The binder covers a broad patch of fungal autophagy-related protein 8, where a short stretch of beta sheet lies between helices and hydrophobic side chains mingle with charged ones. The binder is an antibody Fv, with a heavy and a light chain. Every structure and outcome here is computed, and none comes from measurement.

Target sequence: MRSKFKDEHPFEKRKAEAERIRQKYADRIPVICEKVEKSDIATIDKKKYLVPADLTVGQFVYVIRKRIKLSPEKAIFIFVDEVLPPTAALMSSIYEEHKDEDGFLYITYSGENTFGEA

Starting antibody: VH: EVQLVESGGGLVKPGGSLRLSCAASGFTFSDYDMHWVRQTPEKRLEWVATIELFKNRTYFPDSVKGRFTISRDNAKNSLYLQMNSLRAEDTAVYYCARDYEVSVEDVMYVLAVWGQGTTVTVSS VL: DIVMTQTPLSLSVTPGQPASISCKSSQRLDVLFLGISLNWYLQKPGQSPQLLIYYASNRFSGVPDRFSGSGSGTDFTLKISRVEAEDVGVYYCMQSVDGPITFGGGTKVEIK

Predicted structure:
Amino acid sequence: MRSKFKDEHPFEKRKAEAERIRQKYADRIPVICEKVEKSDIATIDKKKYLVPADLTVGQFVYVIRKRIKLSPEKAIFIFVDEVLPPTAALMSSIYEEHKDEDGFLYITYSGENTFGEA
Amino acid sequence: EVQLVESGGGLVKPGGSLRLSCAASGFTFSDYDMHWVRQTPEKRLEWVATIELFKNRTYFPDSVKGRFTISRDNAKNSLYLQMNSLRAEDTAVYYCARDYEVSVEDVMYVLAVWGQGTTVTVSS
Amino acid sequence: DIVMTQTPLSLSVTPGQPASISCKSSQRLDVLFLGISLNWYLQKPGQSPQLLIYYASNRFSGVPDRFSGSGSGTDFTLKISRVEAEDVGVYYCMQSVDGPITFGGGTKVEIK
Repeated sequence: MRSKFKDEHPFEKRKAEAERIRQKYADRIPVICEKVEKSDIATIDKKKYLVPADLTVGQFVYVIRKRIKLSPEKAIFIFVDEVLPPTAALMSSIYEEHKDEDGFLYITYSGENTFGEA
Repeated sequence: EVQLVESGGGLVKPGGSLRLSCAASGFTFSDYDMHWVRQTPEKRLEWVATIELFKNRTYFPDSVKGRFTISRDNAKNSLYLQMNSLRAEDTAVYYCARDYEVSVEDVMYVLAVWGQGTTVTVSS
Repeated sequence: DIVMTQTPLSLSVTPGQPASISCKSSQRLDVLFLGISLNWYLQKPGQSPQLLIYYASNRFSGVPDRFSGSGSGTDFTLKISRVEAEDVGVYYCMQSVDGPITFGGGTKVEIK
């Protein structure tokens, strides 16, 4: 899946911003979170997040649910490199393993538990 | 209706202790970062304490660090400020405040809802 | 600590006329590309502070559109396009970028 943030901003600008963020807030993870394009779940207009390094994936999912005001009966899933990360994993661990070359962590969300469908 | 009501203020001697309470209603208390801000007799506003939703992390300015403790009881929808080793310069109206919304971007606090305040006077 | 300097210290305004309040910070308030960590509060006589503007330019819910915020970097302005009697009070700016949260010293707005 193509990131709209990557389409909107040249690599060198994204990298410079991620470096500046990490230098100022070393205990935070810069995240770009976007909806999987073909999912019918609500789209949030906020895609840039600066999350605590020791926040869990499950806690991050809770924040996303609150921002899109998702009904309790509806599911939401997040994907990192097209895979569902463990909910108990730390965002710092996900960052070290999956950060982009530009220094951002790219996450997508969907109402379906399979990225891009099976 | 979102409400915050402070209590526990009063007159106390230097070196004494006081515990302030803030009763919250009209919102899901456990979803928000909470703050204490005081207003001096000169009408200056001074931040006093923050307790984050995330792991109940706490932050204080150097002027009160080590003397004040902030805590919350989500079952009682209550925020507390324990003030020890009080000094004359701690004399102020103390407000509790709720952040704008739950956000993991808590580096940019917004004090969206304020209580009515409770007065603390530290005097011999 | 980031020092927040407000000018003027007081302002006497004829009803219906505009008012402008300046807030200058000792350091830039740009926090990432997420926003500008500058907020404005009004404390009316005998009341607690209330939020007017957050992130430099966003009006809080219920705030009349005669209030507007602008600025970037270290220089910020709150404007009231037409001052009304209910706008009397002390206005404070606030930052939460780095170190302790700090407030400006206040600007008192009076009618007449």

Numbering runs sequentially along each chain, without an antibody scheme. Residues marked heavy or light belong to the binder, and all others to the target. Each mutant is built on the current lead and compared with it, beginning with the starting antibody.

On this prediction, heavy V107Y would make binding much weaker. The valine, in CDR-H3, rests against target Y25, R28 and L50, while the tyrosine mutant has no reliable bound structure. A compact side chain may fit this spot better, but the contacts cannot show why.

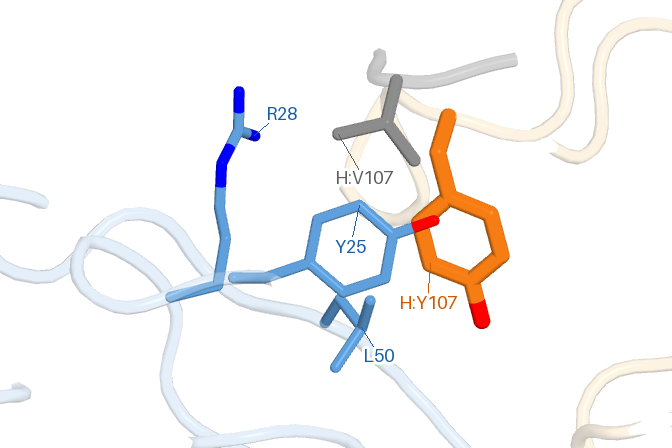
Heavy V107Y beside target Y25, R28 and L50, with the old side chain gray, the new one orange and target residues blue. Dashes in these pictures mark polar contacts in a single prediction; a bond that most other predictions lack is treated as absent in the text.

According to the structural model, light L34S greatly decreases binding. This CDR-L1 leucine leans on target L50, and with serine the antibody cannot be placed confidently. A small polar side chain probably cannot replace that hydrophobic pairing.

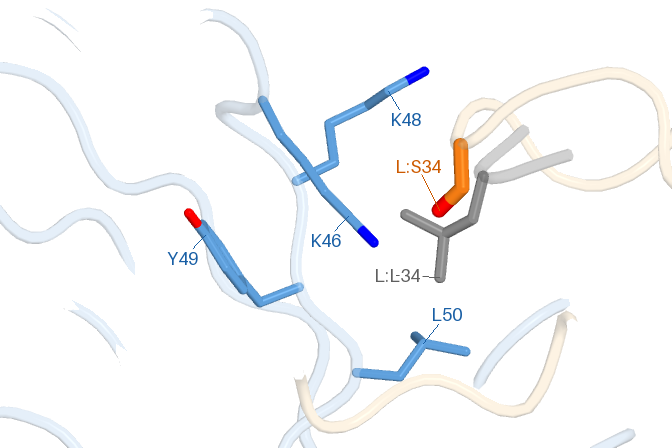
Light L34S near target K46, K48, Y49 and L50.

The form carrying light L32V and light F33G is predicted to grip the target far less tightly. In CDR-L1, light L32 only grazes target R20, but light F33 nestles among E17, I21, K48 and F104. No clear binding mode survives. Losing the ring is the likelier cause, though the two replacements are not tested apart.

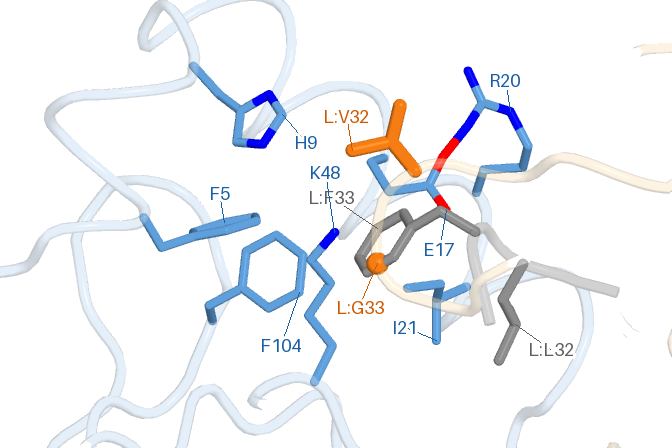
Light L32V and light F33G with target E17, R20, I21, K48 and F104.

Here's what light L34D does to this binder: it lowers predicted affinity. The leucine against target L50 is gone again, and the docking is uncertain. Aspartate and serine both fall short, suggesting that this position needs a hydrophobic side chain.

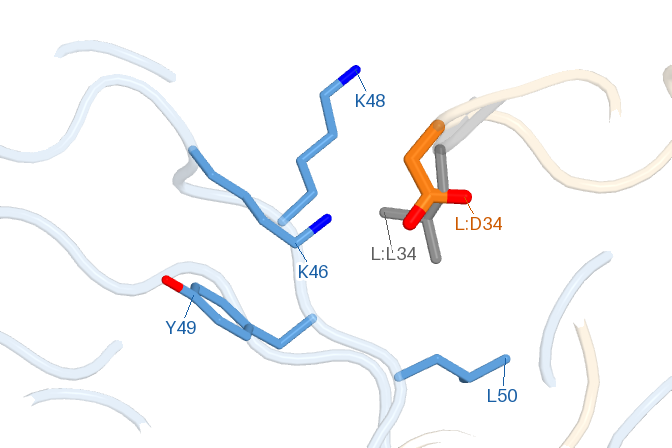
Light L34D, overlaid on the earlier pose, near target K46, K48, Y49 and L50.

On this prediction, heavy D33Y with light L32P would make binding stronger. Heavy position 33, in CDR-H1, makes no lasting contact before or after. Light L32 brushes target R20, whereas the proline skims E17, I21, K24 and Y25. Elsewhere, heavy F54 trades target P52 and D54 for Y62, and heavy K55 loses its salt bridge to D54. Proline may steady its loop, but neither replacement can be credited alone. Both enter the current lead.

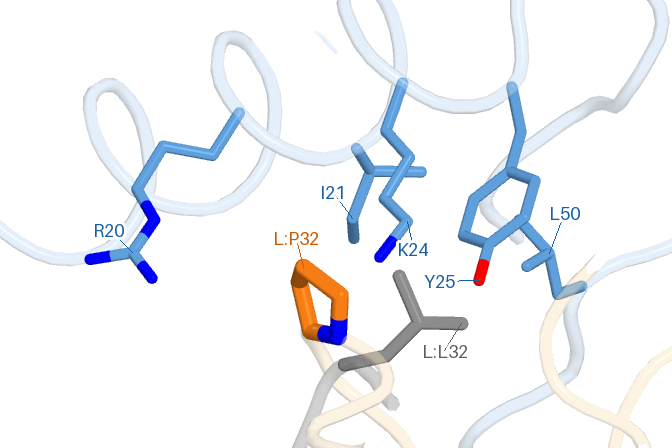
Light L32P beside target R20, I21, K24 and Y25.

According to the model, heavy E105D with light V31I leaves binding about the same. Heavy E105, in CDR-H3, forms a salt bridge with target K46, touches L50 and hydrogen bonds to its backbone. The shorter aspartate keeps only the salt bridge, while light position 31, in CDR-L1, meets target Y25 either way. The acid's charge may matter more than its reach. Neither replacement is kept.

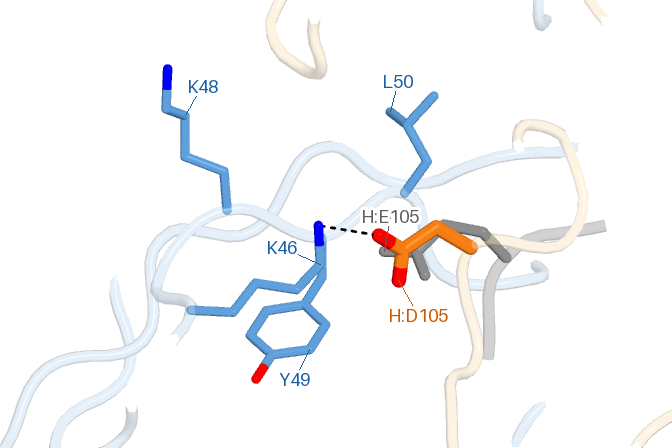
Heavy E105D with target K46, K48, Y49 and L50.

The heavy F54Y form is expected to hold the target much less tightly. This CDR-H2 phenylalanine lies against target L55, Q59, Y62 and V63, and adding a hydroxyl leaves no convincing complex. The polar group may be hard to accommodate on this largely hydrophobic surface.

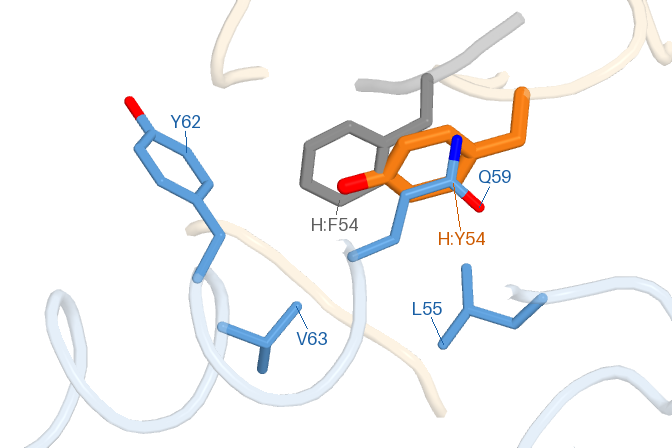
Heavy F54Y among target L55, Q59, Y62 and V63.

As for light F33H, it sharply lowers computed affinity. In the current lead, the phenylalanine contacts target E17, I21, I32, K48, Y49 and F104, and its backbone hydrogen bonds to E17. With histidine, the model finds no dependable placement. A smaller, more polar ring is probably a poor match for this pocket.

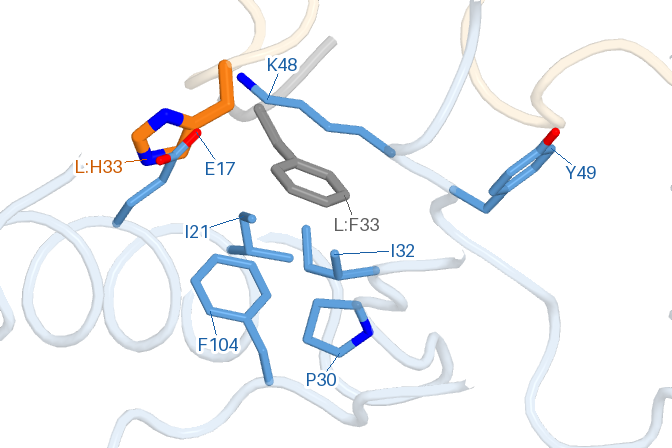
Light F33H, overlaid on the earlier pose, among target E17, I21, I32, K48, Y49 and F104.

On this prediction, heavy V107W with light F33I would make binding weaker. Tryptophan keeps the valine's contact with target Y25 and adds L50, so a large ring can fit there. Isoleucine retains target E17, I21, K48 and F104 but loses I32, Y49 and the backbone hydrogen bond. A less well filled pocket could explain the drop, though either replacement may contribute.

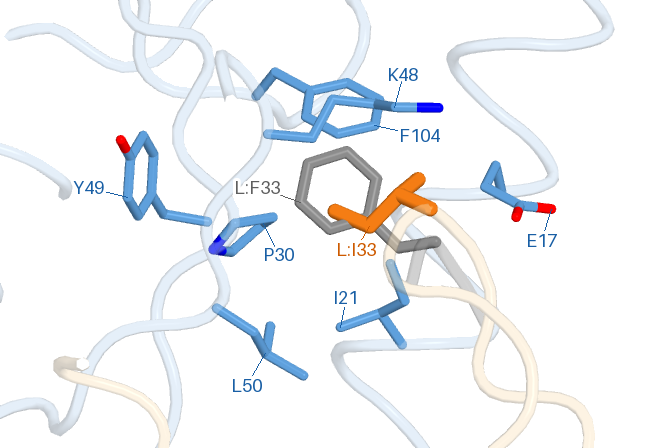
Light F33I with target E17, I21, K48, Y49 and F104.

According to the structural model, heavy S103T increases binding, and it joins the current lead. Serine and threonine alike make only glancing contact with target V63, while nearby heavy E105 gains a contact with Y49. The branched side chain may help shape CDR-H3, as its own contacts do not explain the gain.

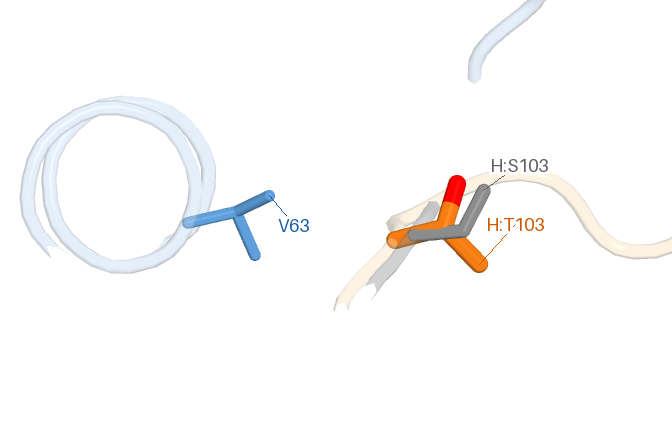
Heavy S103T beside target V63.

The form with heavy D31W and heavy E105Y is predicted to grip far less tightly. Heavy D31, in CDR-H1, hydrogen bonds to target Y62 and pairs with K66, while heavy E105 pairs with K46 and lies along Y49 and L50. The mutant has no trustworthy pose. Exchanging two salt-bridging acids for bulky rings is a plausible cause, with each one's share unknown.

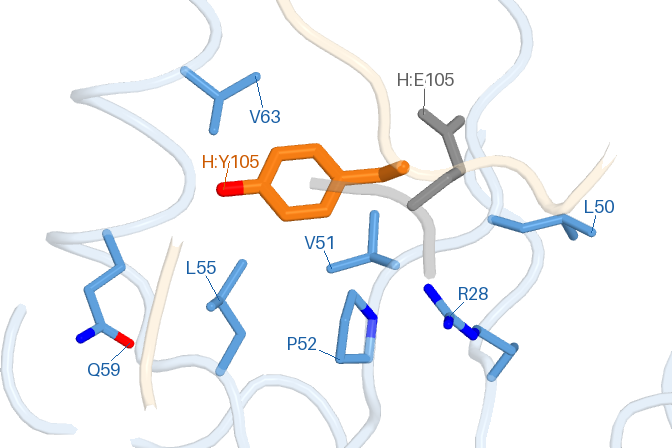
Heavy E105Y with target R28, L50, V51, P52 and L55.

Here's what heavy E52R with heavy K55G does: it raises predicted affinity. In CDR-H2, the glutamate has no stable partner on the target, but arginine reaches P52 and forms a salt bridge with D54. Heavy position 55 has no steady contact either way, and heavy F54 lets go of target V63. The new charge pair is an appealing explanation, although glycine could also alter the loop. Both replacements are carried forward.

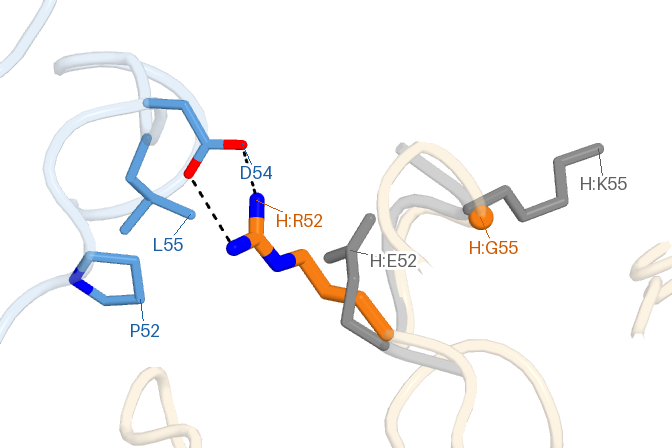
Heavy E52R and heavy K55G near target P52, D54 and L55.

On this prediction, heavy R52L with heavy L53G would make binding much weaker. Leucine gives up the arginine's hold on target P52 and D54, and glycine removes the neighboring contact with Y62. Heavy E105 also slips off target Y49. The loss probably reflects both charge pairing and packing, which this mutant cannot separate.

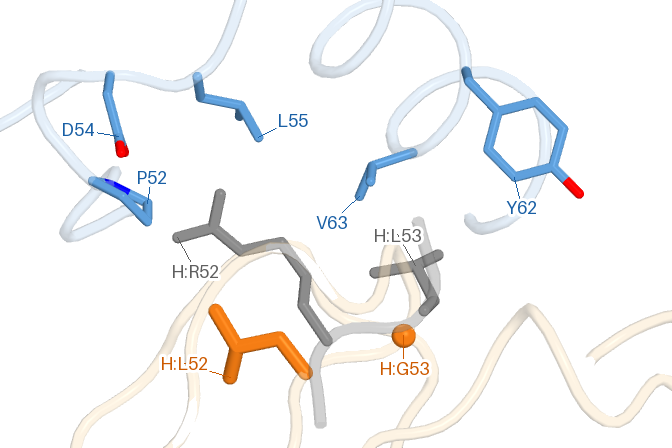
Heavy R52L and heavy L53G near target P52, D54, L55 and Y62.

According to the model, heavy M108R greatly decreases binding. The CDR-H3 methionine has no consistent target contact, whereas arginine brings a positive charge close to target K46. Heavy V104 loses target V51, heavy E105 loses its hydrogen bond to the L50 backbone, and light F33 swaps P30 for L50. Repulsion may be unsettling the surrounding interface.

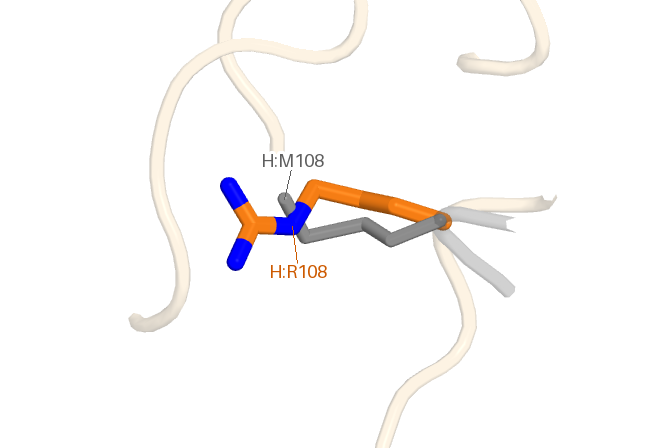
Heavy M108R, with no target residue close enough to be drawn.

The form combining heavy F54R and heavy V104T is expected to bind far less tightly. Heavy F54 covers target L55, Q59 and Y62, and heavy V104, in CDR-H3, sits against V51, L55 and V63. The mutant settles into no confident arrangement. Both replacements add polarity around target L55, and either could be responsible.

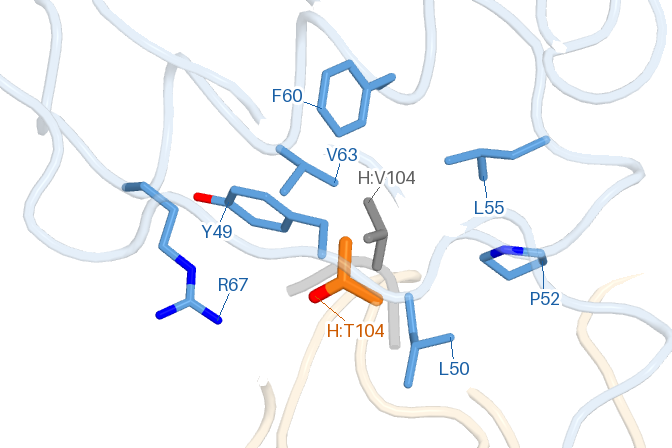
Heavy V104T among target Y49, L50, P52, L55, F60 and V63.

The best design overall carries heavy D33Y, E52R, K55G and S103T, plus light L32P. Its interface is confidently modelled, and its predicted binding is far better than the starting antibody's.

Final antibody: VH: EVQLVESGGGLVKPGGSLRLSCAASGFTFSDYYMHWVRQTPEKRLEWVATIRLFGNRTYFPDSVKGRFTISRDNAKNSLYLQMNSLRAEDTAVYYCARDYEVTVEDVMYVLAVWGQGTTVTVSS VL: DIVMTQTPLSLSVTPGQPASISCKSSQRLDVPFLGISLNWYLQKPGQSPQLLIYYASNRFSGVPDRFSGSGSGTDFTLKISRVEAEDVGVYYCMQSVDGPITFGGGTKVEIK

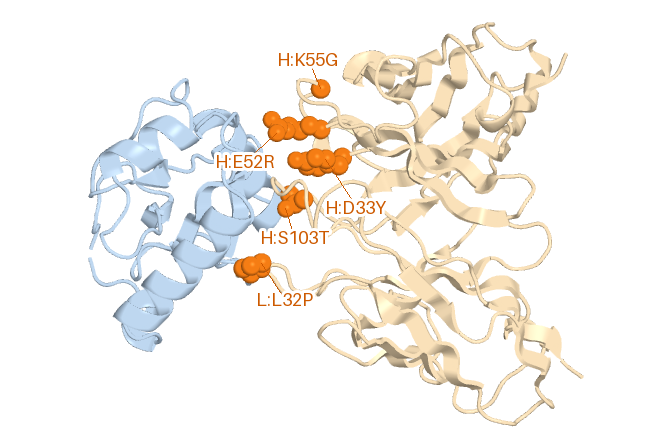
The final complex, with the target pale blue, the binder pale orange and side chains that differ from the start as orange spheres.

The predictions favor a binder that covers two hydrophobic areas. One takes phenylalanine at light 33, among target I21, P30, I32 and F104, with leucine at light 34 against L50 and valine at heavy 107 against Y25. The other, around target L55, Y62 and V63, takes phenylalanine at heavy 54, along with leucine at heavy 53 and valine at heavy 104, though those two are only changed in paired replacements.

Around these areas, the predictions favor complementary charges: acids at heavy 31 and 105 facing target K66 and K46, and arginine at heavy 52 facing D54. Threonine at heavy 103 helps despite little direct contact, and proline at light 32 may too. The changes to avoid are making the hydrophobic anchors smaller or more polar, putting tyrosine at heavy 107, trading the salt-bridging acids for bulky rings, and placing a positive charge near target K46.